# Mutating a nanobody against an S4 domain

Target, an RNA-binding S4 domain-containing protein from Alphaproteobacteria: MRLDKWLWHARFFKTRSLATRYIEKSRCRIDGRVVDKAHATVAPGMVLTFALGPKVRVVRVVALGERRGPAPEARSLYEEIEPR

Starting binder, a 122-residue nanobody (VHH): QVQLVESGGGLVQAGGSLRLSCAASGSLSSNYFVGWYRQAPGKQRELVAVIFSDGNTLYADSVEGRSTISSDNAKNTVYLQLSSLKPEDTAVYYCNALDFPGGSGRGVYAYWGQGTQVTVSS

In silico complex, binder last:
Amino acid sequence: MRLDKWLWHARFFKTRSLATRYIEKSRCRIDGRVVDKAHATVAPGMVLTFALGPKVRVVRVVALGERRGPAPEARSLYEEIEPR
Amino acid sequence: QVQLVESGGGLVQAGGSLRLSCAASGSLSSNYFVGWYRQAPGKQRELVAVIFSDGNTLYADSVEGRSTISSDNAKNTVYLQLSSLKPEDTAVYYCNALDFPGGSGRGVYAYWGQGTQVTVSS
Repeated sequence: MRLDKWLWHARFFKTRSLATRYIEKSRCRIDGRVVDKAHATVAPGMVLTFALGPKVRVVRVVALGERRGPAPEARSLYEEIEPR
Repeated sequence: QVQLVESGGGLVQAGGSLRLSCAASGSLSSNYFVGWYRQAPGKQRELVAVIFSDGNTLYADSVEGRSTISSDNAKNTVYLQLSSLKPEDTAVYYCNALDFPGGSGRGVYAYWGQGTQVTVSS
């Protein structure tokens, strides 16, 4: 799935256009490597790093989702990286 | 495997500075990052800063301008310099390393230190 679409499905951005513009600023990473292409492929198990507002987010992709659903569904698409 | 040991915490006056150290034993791959987290009493753990194996960094807004994350590859150590400390910076600070030896999140290894206490008095 495209990175911009997944970020929108997971409700990190209100619109895909906002996600696209954020990615193009080279401020997002997949598995530790910088990504600047909004069409970069996202798959379950990948770790995303990005800054949103006051927080730096480190999340593991759990699922891609069939749609941009309500917030509880969106939260099920990822997990925060936390201590074992 | 990799072990992480934090040091450099302690009691400090408001406005003061501390340098936290995260020493790694073992071998990380060519693709990893080290993050510093903190957790204050009754609060959720928050990411403070990250340094990647390529030398790039990310900072949380709460510490931007008051912190510097850096690495000394010869010593396998990552530092977090904290300055202009405030009482709200009081927390246990943890370092964490994520290592991607296969270049994919499916092969990621996570390592955590034990934490080091930072206490900022007024």

Residues are numbered sequentially along each chain, without an antibody numbering scheme. The site is mostly strands and loops: target strand residues V47, T49, V56 and V58 form a largely nonpolar surface, accompanied by a charged loop containing R29, D31 and R33, and by I81 to P83 near the C-terminus.

All structures and outcomes here are computed, and none has experimental confirmation. Each mutant is built on and compared with the template, the best design so far.

## 1. D54K/F100R

Binder D54, in CDR2, forms a salt bridge with target R29, while F100, in CDR3, rests against target D31 and V47. Against the template, D54K/F100R loses heavily on predicted affinity and has no reliable pose. Lysine may repel target R29 and arginine may suit V47 poorly, but this mutant cannot separate the two effects.

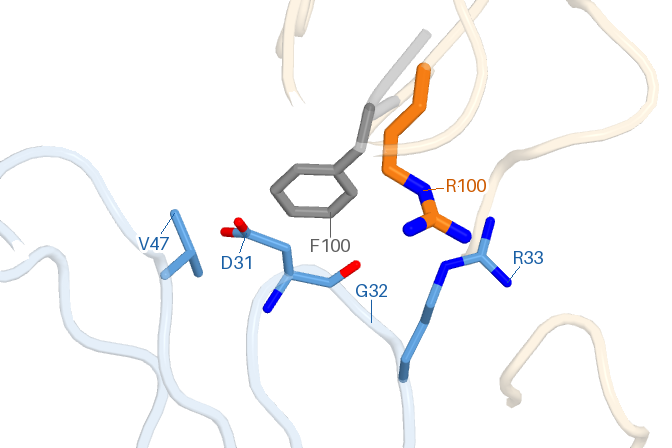
F100R, laid onto the earlier design's pose, with the old side chain gray, the new one orange, and target D31, G32, R33 and V47 blue. In every panel, a dashed line is a polar contact in that particular model; a bond that most other predictions lack is treated as absent in the text.

## 2. F100M

Here the binder's ring beside target D31 and V47 is replaced on its own. F100M is predicted to make the nanobody bind worse, and its placement becomes uncertain. Methionine is still hydrophobic, so the loss suggests that the flat, rigid shape of phenylalanine matters too.

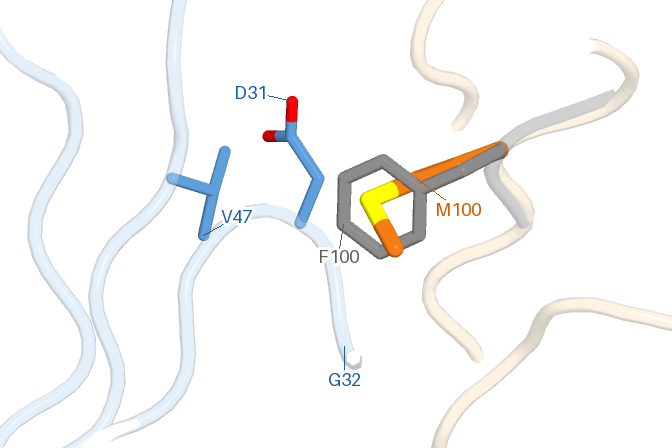
F100M, laid onto the earlier design's pose, near target D31, G32 and V47.

## 3. D54Y

Tyrosine replaces the CDR2 aspartate that pairs with target R29. After D54Y, the binder is expected to bind far more loosely, and no dependable pose emerges. An aromatic ring can stack against arginine, but here it apparently cannot stand in for a small, negatively charged partner.

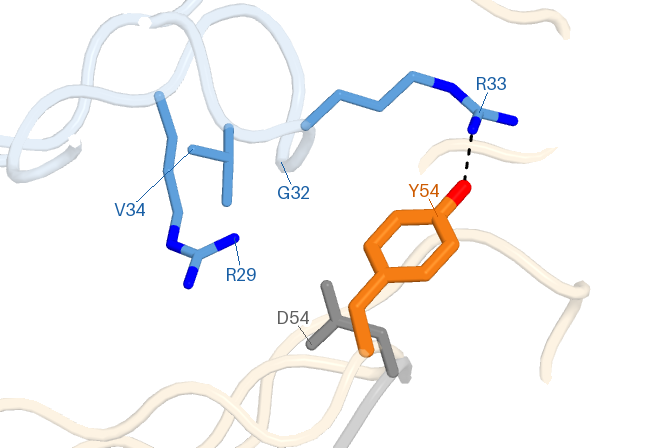
D54Y beside target R29, G32, R33 and V34.

## 4. F33L/G105R

Binder F33, in CDR1, lies against target V58, and the backbone of G105, in CDR3, hydrogen-bonds to target D31. Predicted affinity increases following F33L/G105R, and this mutant becomes the template.

L33 only grazes target T49, R105 has no consistent partner, and framework W112 gains contact with target I81. These contacts do not readily explain the gain, and this comparison alone credits neither substitution.

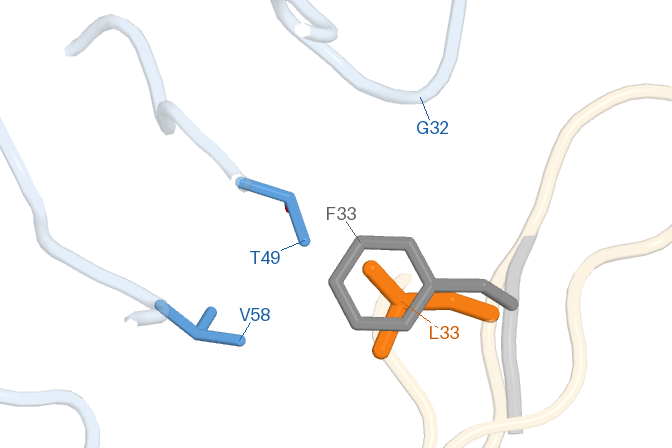
F33L with target G32, T49 and V58.

## 5. L33S/F52G

Binder L33 brushes target T49, while F52, in CDR2, lies across target R29 and T49. The binder carrying L33S/F52G falls far short of the template in predicted binding and cannot be placed with confidence. Removing so much nonpolar bulk probably leaves a gap at the interface, though each substitution's share is unknown.

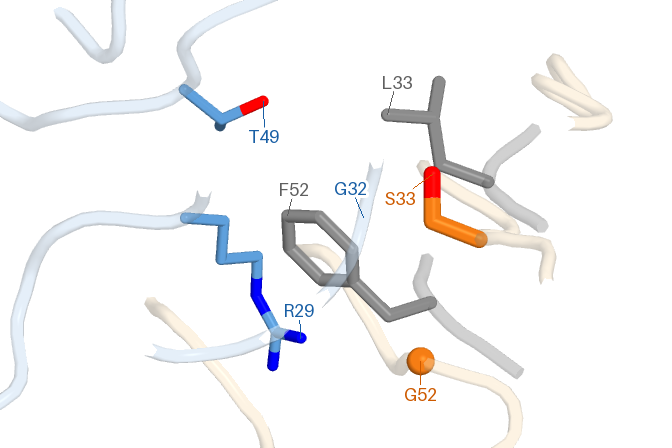
F52G and L33S near target R29, G32 and T49.

## 6. F100K

In the current template, binder F100 touches target D31, G32 and V47. F100K is predicted to bind much less avidly, and its pose is unresolved. Lysine could in principle pair with target D31, but together with the methionine result, this suggests that the spot favors a broad nonpolar face over a flexible chain, especially a charged one.

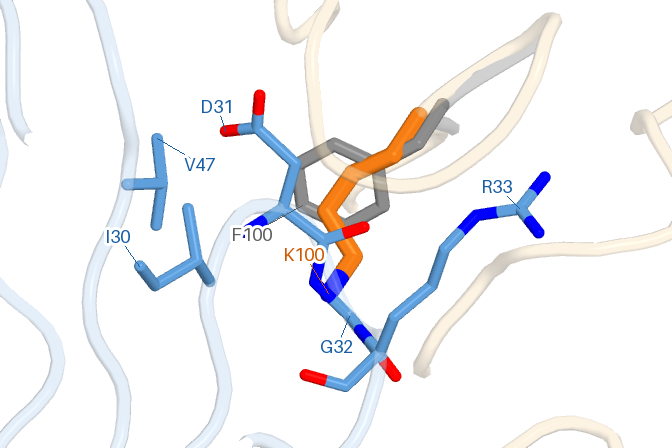
F100K, laid onto the earlier design's pose, among target I30, D31, G32, R33 and V47.

## 7. N56Y

Binder N56, in CDR2, makes only glancing contact with target R29. N56Y roughly ties with the template on predicted affinity and is not kept.

The tyrosine settles against target R29, while binder L47 gains contact with target V58 and binder F52 with target G32. The position evidently has room for a ring, but more contact need not bring a net benefit.

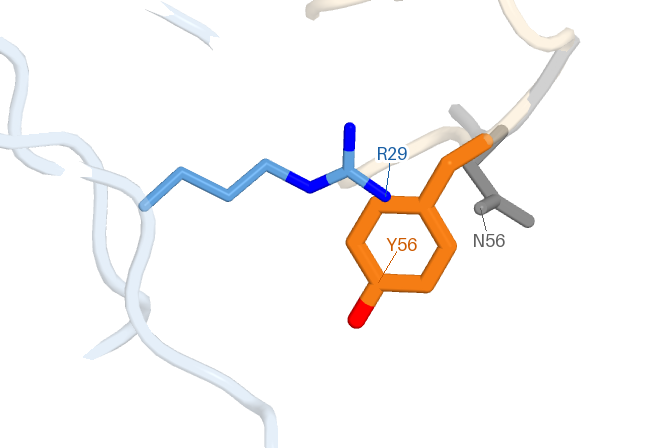
N56Y next to target R29.

## 8. F52Y

This substitution adds a hydroxyl to the binder ring that spans target R29 and T49. F52Y weakens the nanobody's modelled binding.

Y52 keeps target R29 but loses T49, the pose shifts, and binder W112 parts from target I81. The hydroxyl may be hard to accommodate, and a local misfit could disturb contacts elsewhere by moving the whole binder.

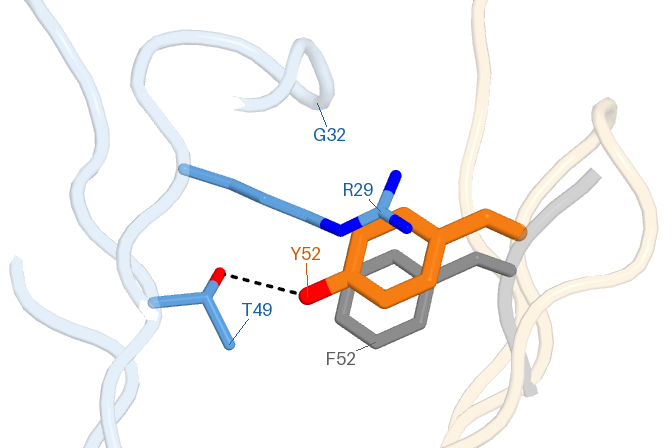
F52Y with target R29, G32 and T49.

## 9. L98K

Binder L98, in CDR3, sits against target I81. After L98K, predicted binding is far looser, with no trustworthy pose. The likely cost is that of trading a hydrophobic contact for a charge that must give up water to approach an isoleucine.

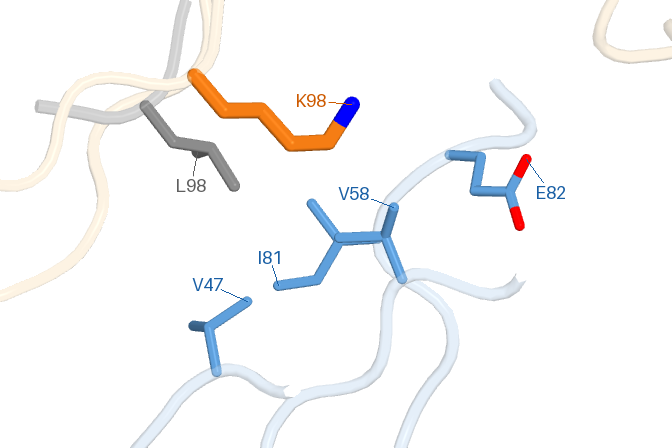
L98K near target V47, V58, I81 and E82.

## 10. R105G

Binder R105 has no lasting contact with the target, and this substitution restores the original glycine. Following R105G, computed affinity increases, making this the new template.

The G105 backbone again hydrogen-bonds to target D31, neighboring S104 adds its own hydrogen bond to that residue, and binder L47 reaches target V58. Glycine's flexibility probably lets CDR3 fit around the aspartate. The template now differs from the start only by F33L, so the gain in mutant 4 can be assigned to that substitution.

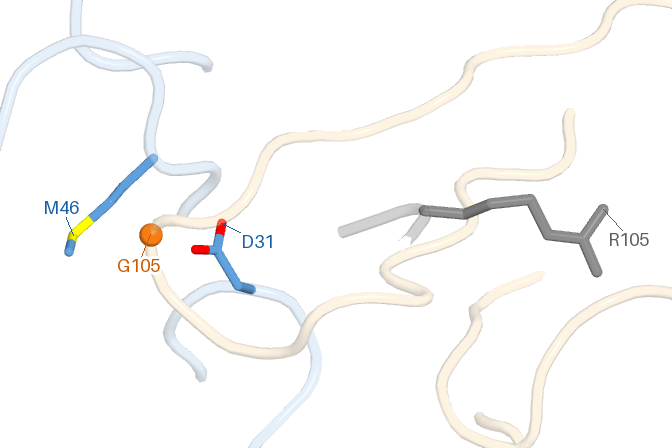
R105G, with the old binder laid onto the new pose, near target D31 and M46.

## 11. D54W

Tryptophan takes the place of the binder aspartate bridged to target R29. The D54W binder trails the template by a wide margin in predicted binding and lacks a well-defined pose. All the replacements tried here remove the negative charge and add bulk. The lost salt bridge is the simplest explanation, although crowding may contribute.

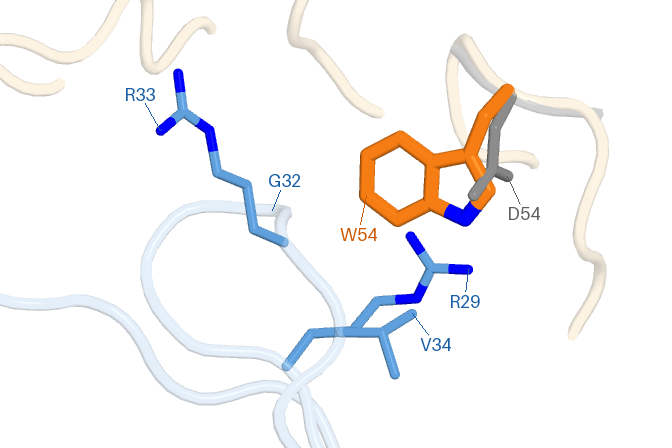
D54W beside target R29, G32, R33 and V34.

## 12. F52Q

A polar amide replaces the binder ring lying over target R29 and T49. F52Q is expected to bind less avidly than the template.

Q52 both touches and hydrogen-bonds to target R29, but loses T49. Binder L33 moves closer to target T49, and binder N56 to target R29, yet these gains do not compensate. As with tyrosine, the result suggests that position 52 is best served by a nonpolar ring reaching both target residues.

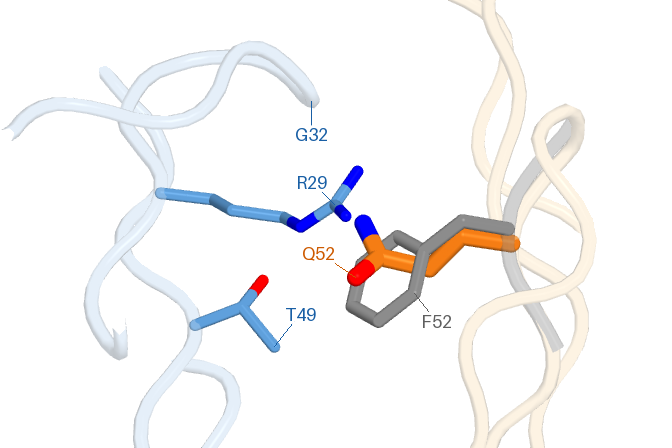
F52Q with target R29, G32 and T49.

## 13. L98V

This substitution shortens the binder side chain that meets target I81. Against the template, L98V loses on predicted affinity.

Valine scarcely reaches target I81, and the hydrogen bond from binder S104 to target D31 disappears. Hydrophobic character alone seems insufficient when the side chain is too short.

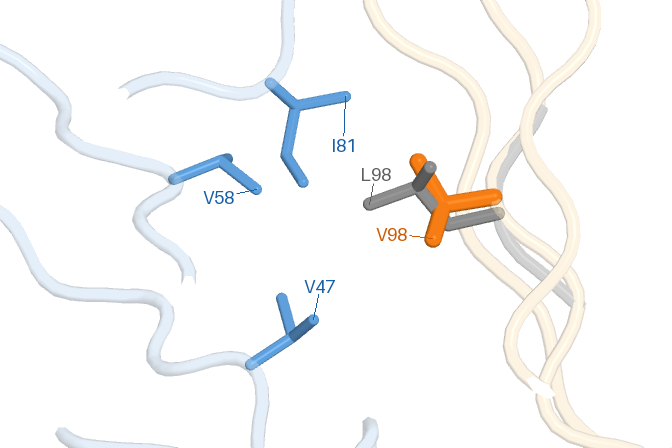
L98V near target V47, V58 and I81.

## 14. N56D

Binder N56, at the fringe of target R29, becomes an acid of nearly the same shape. N56D is predicted to make the nanobody bind better, and it joins the template.

D56 forms a salt bridge with target R29, which already pairs with binder D54. Since tyrosine added contact here without benefit, complementary charge is the likely source of the gain.

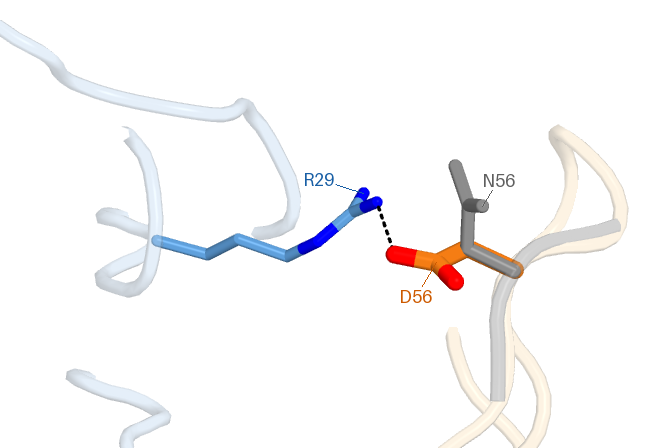
N56D next to target R29.

## 15. L98F

The binder leucine against target I81 is now enlarged to an aromatic ring. After L98F, the binder is expected to bind much more loosely.

F98 touches both target I81 and V58, but binder L47 loses target V58 and binder S104 loses its hydrogen bond to target D31. The ring may be wedging its neighbors away. With lysine and valine also unfavorable, the position appears to need both leucine's size and its nonpolar character.

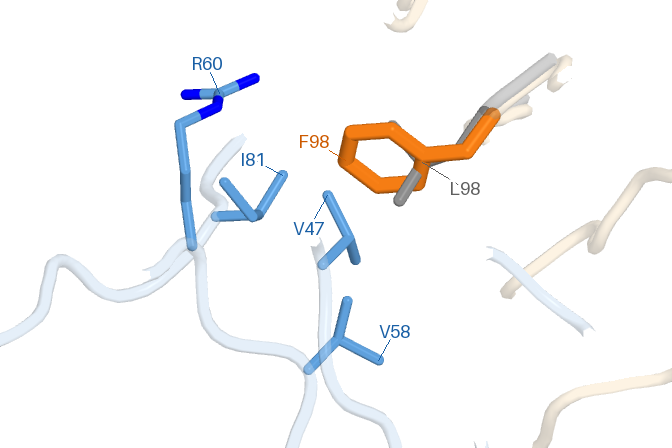
L98F among target V47, V58, R60 and I81.

## 16. L58F/A110I

Binder L58, in CDR2, contacts target V56, whereas A110, in CDR3, has no regular partner. Predicted affinity increases following L58F/A110I, and both substitutions are kept.

F58 retains target V56 and extends to target R27, F50 and A51, while I110 lightly touches target I81. Binder D56 gains a salt bridge with target R27, and binder F52 meets target G32. The broader reach of F58 is a plausible cause, but neither substitution is tested alone.

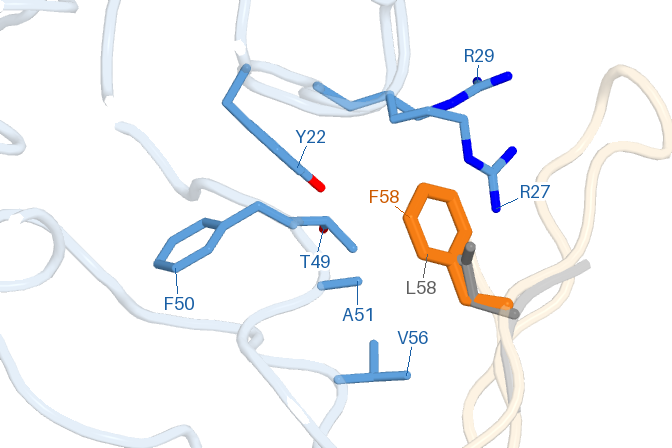
L58F with target Y22, R27, R29, T49, F50, A51 and V56.

## What this target wants from a binder

The best design overall carries F33L/N56D/L58F/A110I. It has a confidently modelled interface and is predicted to bind far better than the starting nanobody.

Final sequence: QVQLVESGGGLVQAGGSLRLSCAASGSLSSNYLVGWYRQAPGKQRELVAVIFSDGDTFYADSVEGRSTISSDNAKNTVYLQLSSLKPEDTAVYYCNALDFPGGSGRGVYIYWGQGTQVTVSS

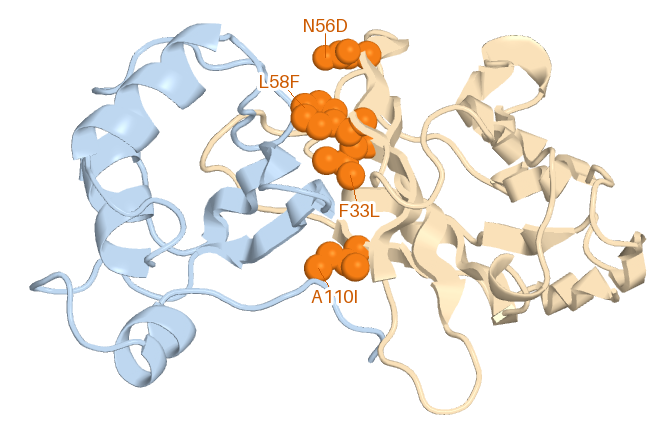
The whole final complex, with the target pale blue, the binder pale orange and side chains that differ from the start shown as orange spheres.

The predictions favor acidic CDR2 residues facing the target's arginines: binder D54 pairs with target R29, and binder D56 with both R27 and R29. They also favor nonpolar side chains of particular shapes. Phenylalanine suits binder position 52, over target R29 and T49, and position 100, over target D31, G32 and V47. Leucine suits position 98, against target I81, and is preferred to phenylalanine at 33. Phenylalanine at 58 and isoleucine at 110 are supported only as a pair.

In CDR3, glycine is favored over arginine at 105, where its backbone and binder S104 both hydrogen-bond to target D31. The framework contributes too, although these positions are not varied: binder L47 covers target V56 and V58, D61 meets target P54, and R45 and W112 engage the target's C-terminal stretch.

The predictions argue against losing the acid at binder position 54, adding polar groups at 52, putting lysine at 98 or 100, swapping the ring at 100 for methionine, and shrinking or enlarging L98. An added contact is no guarantee of a gain, so judge each substitution by what happens across the whole interface.